The target is an HMA domain-containing protein from the Asgard group.

Target sequence: MTKKIQLEISGMSCNGCAASIGRALNQLEGIKEAEASYPKGSVTITFNEKTVSKEKIIETIEGLGYGVKRRNNLLRR

Starting nanobody, numbered sequentially along the chain: QVQLQESGGGLVQAGGSLRLSCAASGNIGTDNTRGWYRQAPGKEREFVAGINPDDTTNYADSVKGRFTISRDNAKNTVYLQMNSLKPEDTAVYYCAVFLRVGGRKYDFKRYWGQGTQVTVSS

All structures and effects on binding described here are computed predictions, not measurements.

Problem: Phe98, in the binder's CDR3 loop, rests against target Glu62 and Gly63. What does Phe98Lys do to the starting design?

Solution: The predicted effect is strongly negative, and the start remains the running best. No reliable binding pose emerges, perhaps because a flexible, charged chain cannot replace a flat ring against the target helix.

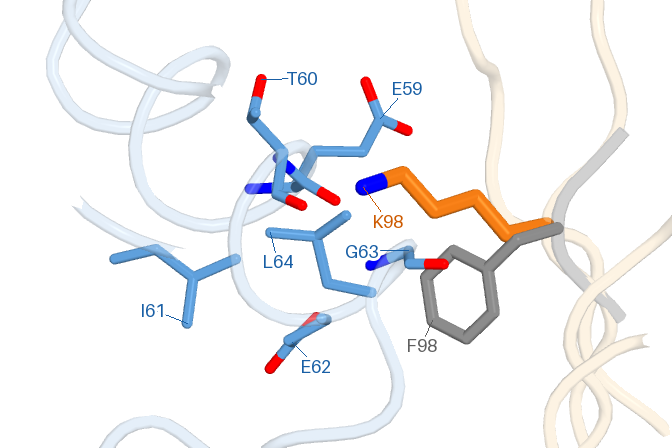
Phe98Lys is overlaid on the earlier pose near target Glu62 and Gly63, with the old side chain gray, the new one orange and target residues blue. Here and below, any dashes link polar atoms that lie close in one sampled model; the description keeps to bonds found in a majority of the models.

Problem: The binder's CDR2 residue Asn52 hydrogen-bonds to the backbone of target Leu64. How does Asn52Tyr fare?

Solution: This swap has a large negative predicted effect. Tyrosine lies against target Gly65 and Tyr66 but gives up the hydrogen bond, which added packing apparently cannot replace.

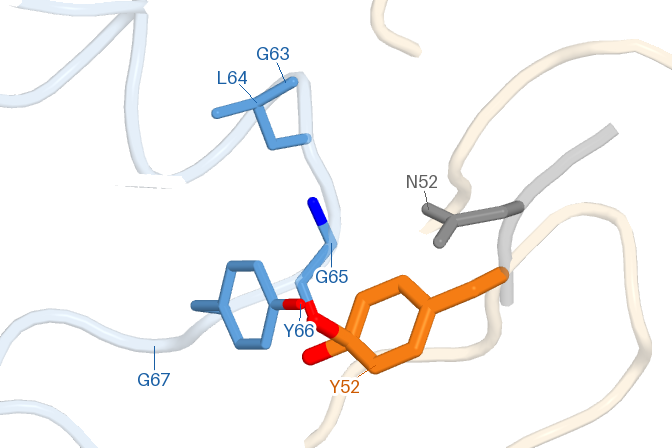
Asn52Tyr is shown beside target Leu64, Gly65 and Tyr66.

Problem: Tyr106 in CDR3 contacts target Ala24, Gln27 and Leu64. What follows from Tyr106Asp?

Solution: The predicted effect is negative. Aspartate keeps only the Ala24 contact, probably being too short to span these helical residues.

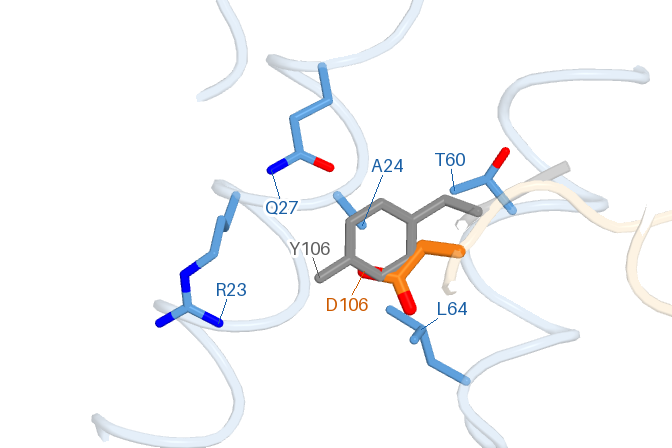
Tyr106Asp appears with target Ala24, Gln27 and Leu64.

Problem: Phe98Leu puts a branched hydrophobic chain where the binder's ring meets target Glu62 and Gly63. What happens?

Solution: The effect is predicted to be strongly negative. The binder cannot be placed with confidence, suggesting that hydrophobicity alone is not enough here.

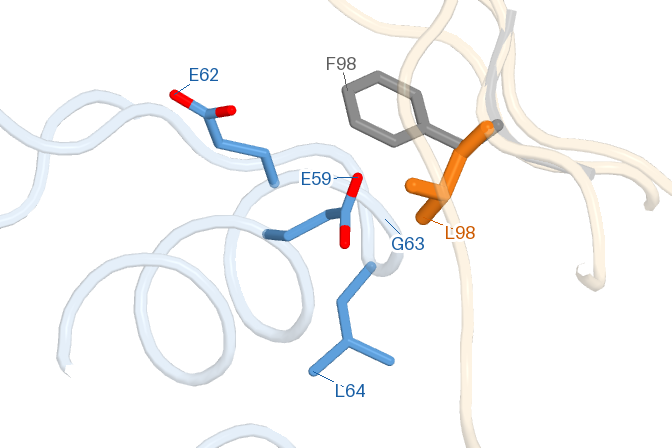
Phe98Leu is overlaid on the earlier pose near target Glu62 and Gly63.

Problem: Tyr106Ser keeps a hydroxyl but removes the binder ring that touches target Ala24, Gln27 and Leu64. What is the result?

Solution: A negative effect is predicted. Serine touches Ala24 and hydrogen-bonds to its backbone, but losing Gln27 and Leu64 likely costs more than that bond returns.

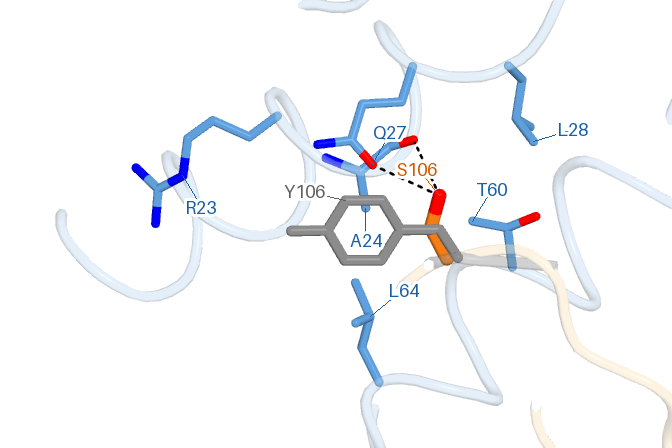
Tyr106Ser is drawn with target Ala24, Gln27 and Leu64.

Problem: Phe108 in CDR3 lies against target Thr60 and Gly63, while its backbone hydrogen-bonds to target Lys56. What does Phe108Tyr do?

Solution: The predicted effect is about neutral, and the swap is not kept. The Lys56 bond and Gly63 contact persist, though Thr60 packing drops out. Retaining an aromatic ring may be what matters.

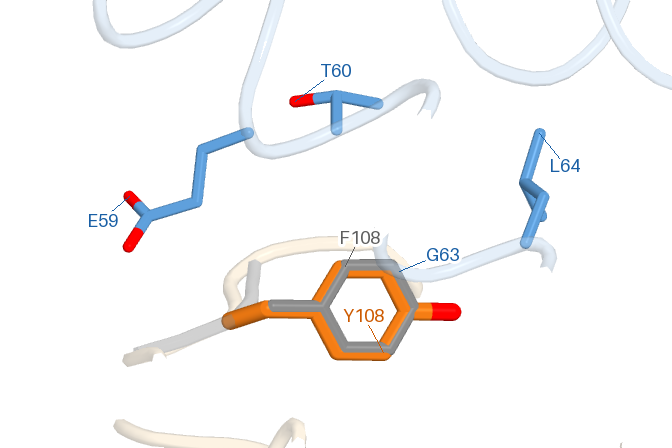
Phe108Tyr is shown near target Thr60 and Gly63.

Problem: Asn58 in CDR2 touches target Gly11 and Tyr66 and hydrogen-bonds to the backbone of target Gly65. How does Asn58Tyr compare?

Solution: Its predicted effect is strongly negative, with no dependable pose. Tyrosine may be too large for the space beside these target loops.

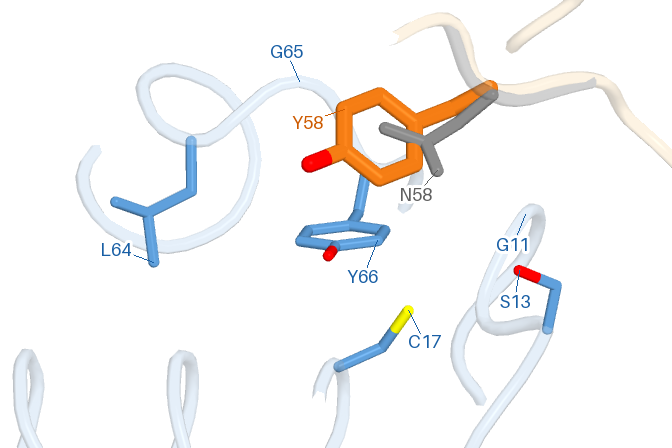
Asn58Tyr is overlaid on the earlier pose beside target Gly11, Gly65 and Tyr66.

Problem: Gly50 in CDR2 only grazes target Gly65. What comes of adding a ring with Gly50Tyr?

Solution: The predicted effect is negative. Tyrosine hydrogen-bonds to target Glu62 and contacts it along with Gly65, Tyr66 and Gly67. Polar links form elsewhere too, but binder Thr33, Glu44 and Phe47 lose their packing against target Gly63, Arg70 and Tyr66, respectively. The bulk seems to unsettle the existing fit.

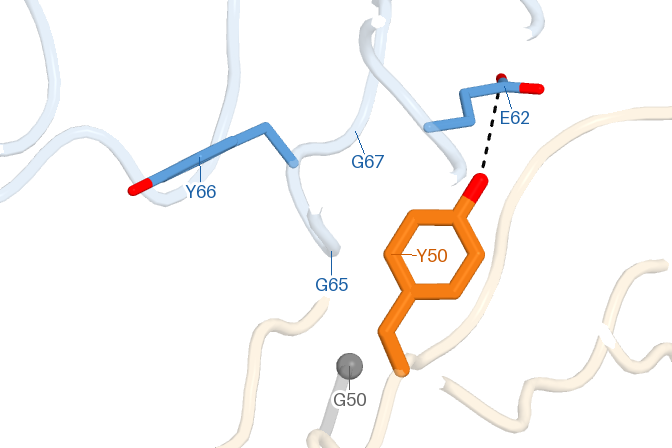
Gly50Tyr appears with target Glu62, Gly65, Tyr66 and Gly67.

Problem: Tyr106Lys brings a positive charge to the binder site facing target Ala24, Gln27 and Leu64. What is the effect?

Solution: It is strongly negative in the prediction. Lysine merely brushes target Ala24, Gln27 and Thr60, probably lacking the broad packing surface of the ring.

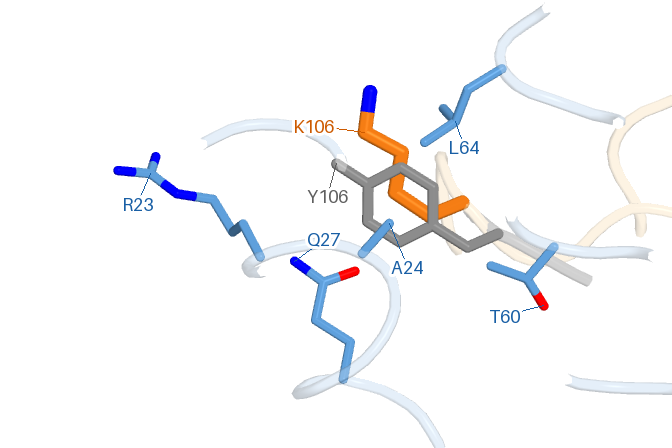
Tyr106Lys is drawn near target Ala24, Gln27 and Thr60.

Problem: Phe98Met offers target Glu62 and Gly63 a flexible, nonpolar chain in place of the binder's ring. How does it fare?

Solution: This step has a negative predicted effect. Methionine keeps both contacts, but the backbone of binder Arg110 loses its hydrogen bond to target Glu59. The ring may help position the rest of CDR3.

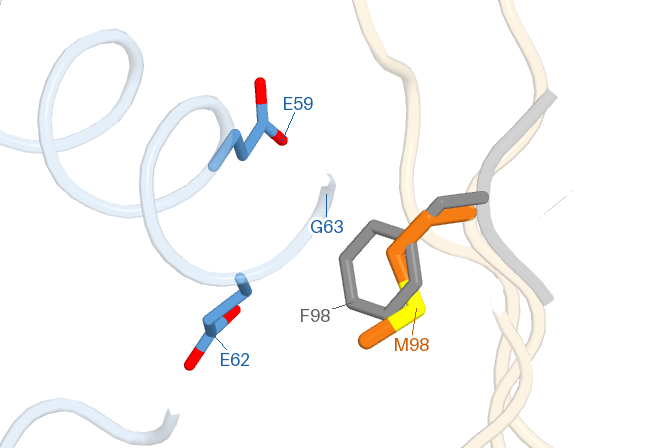
Phe98Met is shown with target Glu59, Glu62 and Gly63.

Problem: Arg104 in CDR3 makes only glancing contact with target Glu29. What does Arg104Lys change?

Solution: The predicted effect is essentially neutral, so the running best stands. Lysine finds no consistent partner, and the position probably contributes little to the interface.

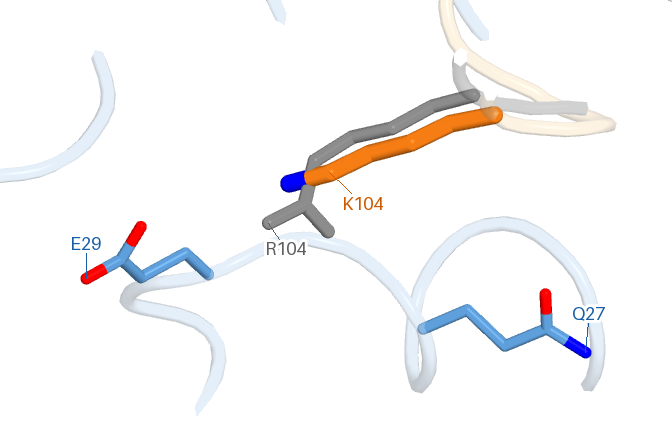
Arg104Lys appears near target Gln27 and Glu29.

Problem: Binder Phe108 meets target Thr60 and Gly63 and bonds through its backbone to Lys56. What follows from Phe108Met?

Solution: The predicted effect is negative. Methionine retains Lys56 and Gly63, while binder Glu44 loses contact with target Arg70. Since tyrosine also gives up Thr60 without evident cost, the missing ring is the likelier cause.

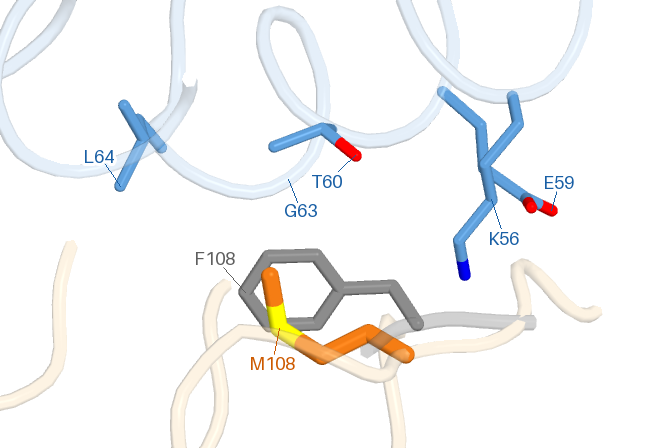
Phe108Met is drawn with target Lys56, Thr60 and Gly63.

Problem: Asn52Ile puts a similarly sized nonpolar residue where the binder hydrogen-bonds to the backbone of target Leu64. What happens?

Solution: A negative effect is predicted. The pose shifts, isoleucine meets target Glu59, and binder Thr33, Glu44 and Phe47 lose packing against target Gly63, Arg70 and Ser10, respectively. Asparagine's hydrogen bond plausibly helps hold the binder in register.

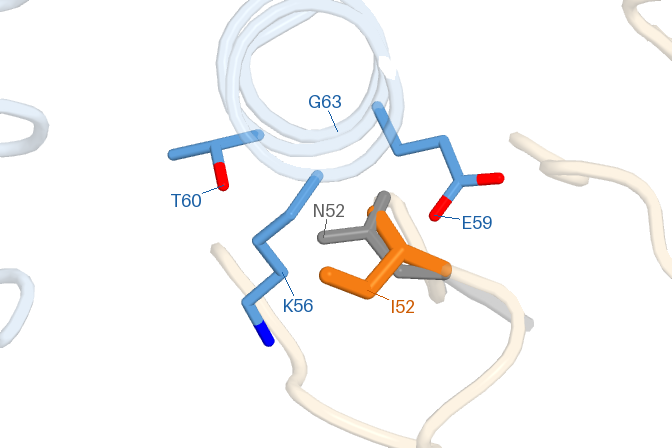
Asn52Ile is shown near target Glu59 and Gly63, with the old binder overlaid on the new pose.

Problem: Phe98Ile replaces the binder ring over target Glu62 and Gly63 with a chain branched near the backbone. What is the result?

Solution: The predicted effect is negative. Both contacts survive and hydrogen bonds appear elsewhere, but binder Arg110 loses its hold on target Glu59 and leans onto Glu62. Again a flat ring seems to fit better. The contacts do not explain why leucine fares worse than isoleucine.

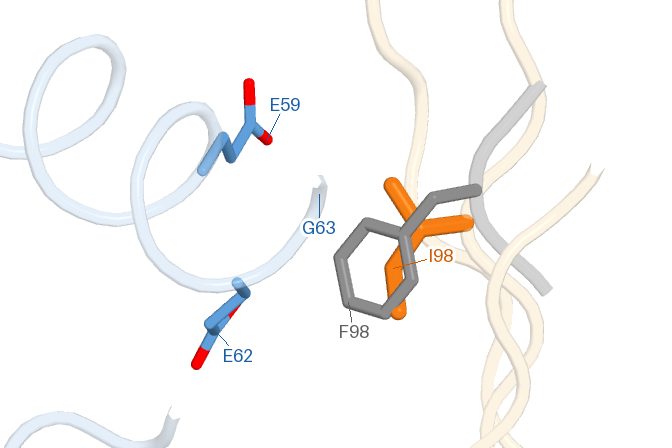
Phe98Ile appears beside target Glu59, Glu62 and Gly63.

Problem: Tyr106Trp enlarges the binder ring that spans target Ala24, Gln27 and Leu64. How does it compare?

Solution: The swap's predicted effect is negative. Tryptophan keeps only Gln27, and binder Glu44 parts from target Arg70. The site appears to favor tyrosine's particular shape over sheer aromatic area.

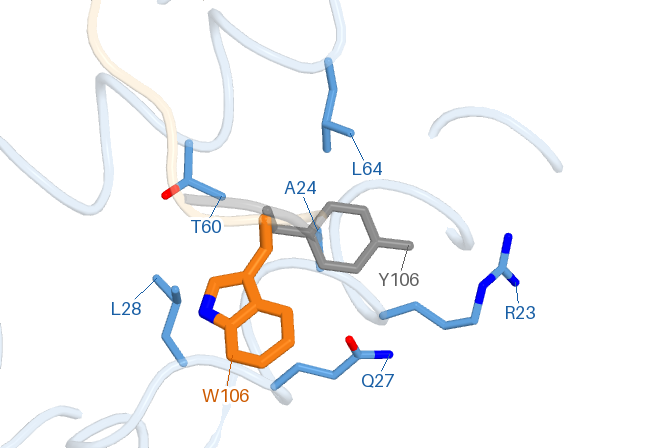
Tyr106Trp is drawn with target Ala24, Gln27 and Leu64.

Problem: Binder Asn58 touches target Gly11 and Tyr66 and bonds to the Gly65 backbone. What does Asn58His do?

Solution: The predicted effect is positive, and this variant becomes the running best. Histidine gives up the hydrogen bond but nestles against Gly11, Gly65 and Tyr66. Its compact, polar ring may fit where tyrosine's longer side chain does not.

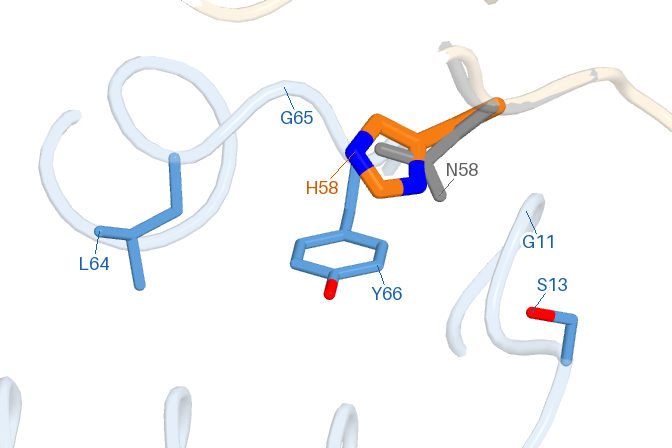
Asn58His is shown beside target Gly11, Gly65 and Tyr66.

Problem: With His58 in place, Gly50Arg adds a long, charged chain where the binder skims target Gly65. What follows?

Solution: A large negative effect is predicted, and no trustworthy pose results. Together with the tyrosine swap here, this suggests little room for bulk.

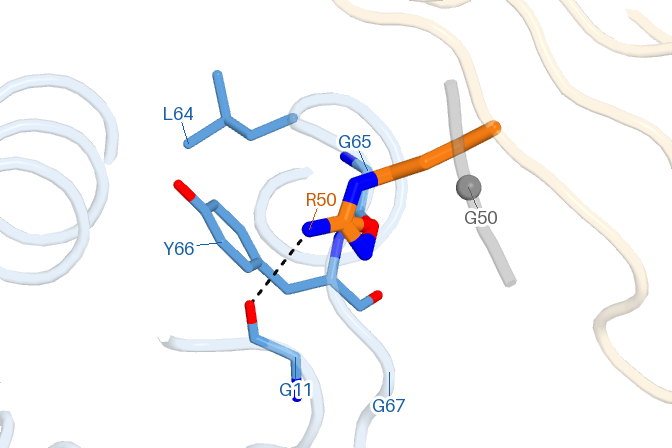
Gly50Arg appears near target Gly65, Tyr66 and Gly67.

Problem: Asp107 in CDR3 forms a salt bridge with target Lys56. How does Asp107Tyr fare?

Solution: This step has a positive predicted effect, and Tyr107 joins His58 in the running best. Tyrosine lies against target Leu28 and hydrogen-bonds to the Glu29 backbone, while the backbone of binder Tyr106 gains a bond to target Thr60. These gains apparently outweigh losing the salt bridge and binder Glu44's contact with target Arg70.

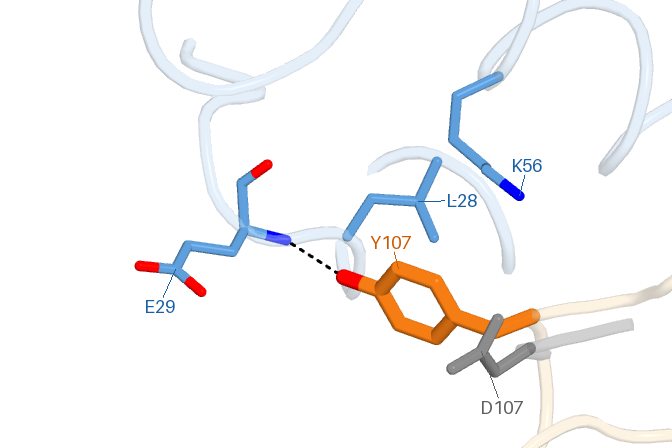
Asp107Tyr is drawn with target Leu28, Glu29 and Lys56.

Problem: Binder His58 sits against target Gly11, Gly65 and Tyr66. What comes of His58Leu?

Solution: The predicted effect is strongly negative, so histidine stays. The pose becomes uncertain, possibly because leucine lacks the flat, polar group that asparagine and histidine share.

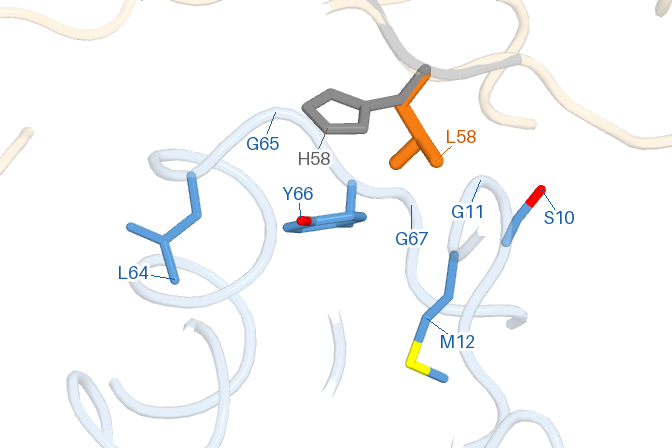
His58Leu is overlaid on the earlier pose near target Gly11, Gly65 and Tyr66.

The best design overall carries Asn58His and Asp107Tyr. Their combined predicted effect relative to the start is strongly positive, and the interface is modelled with confidence.

Final sequence: QVQLQESGGGLVQAGGSLRLSCAASGNIGTDNTRGWYRQAPGKEREFVAGINPDDTTHYADSVKGRFTISRDNAKNTVYLQMNSLKPEDTAVYYCAVFLRVGGRKYYFKRYWGQGTQVTVSS

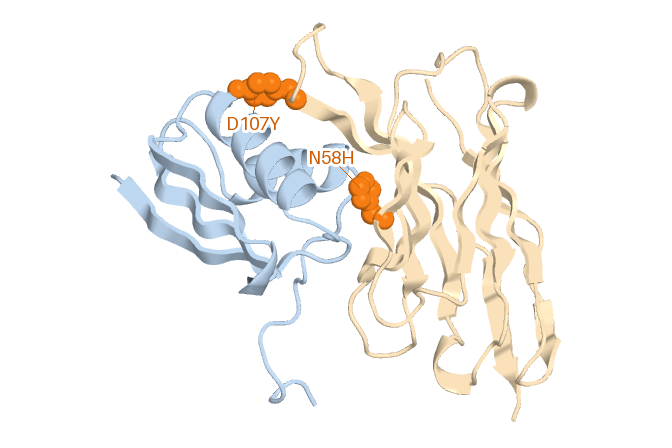
The whole final complex shows the target in pale blue and the binder in pale orange, with side chains that differ from the start as orange spheres.

The predictions favor a binder that covers the target helix around Gly63 and the following loop with closely fitting side chains. In CDR3, that means phenylalanine at 98 against target Glu62 and Gly63, tyrosine at 106 across Ala24, Gln27 and Leu64, tyrosine at 107 reaching Leu28 and Glu29, and phenylalanine or tyrosine at 108. In CDR2, they favor glycine at 50, asparagine at 52 for its bond to the target backbone, and a compact polar residue at 58, preferably histidine. Binder Thr33, Phe47 and Arg110, the last in a salt bridge with target Glu62, also support the modelled interface, though no swap tests them.

The predictions argue against nonaromatic residues at binder positions 98, 106 and 108, tryptophan at 106, bulk at 50, losing the hydrogen bond at 52, and tyrosine or leucine at 58.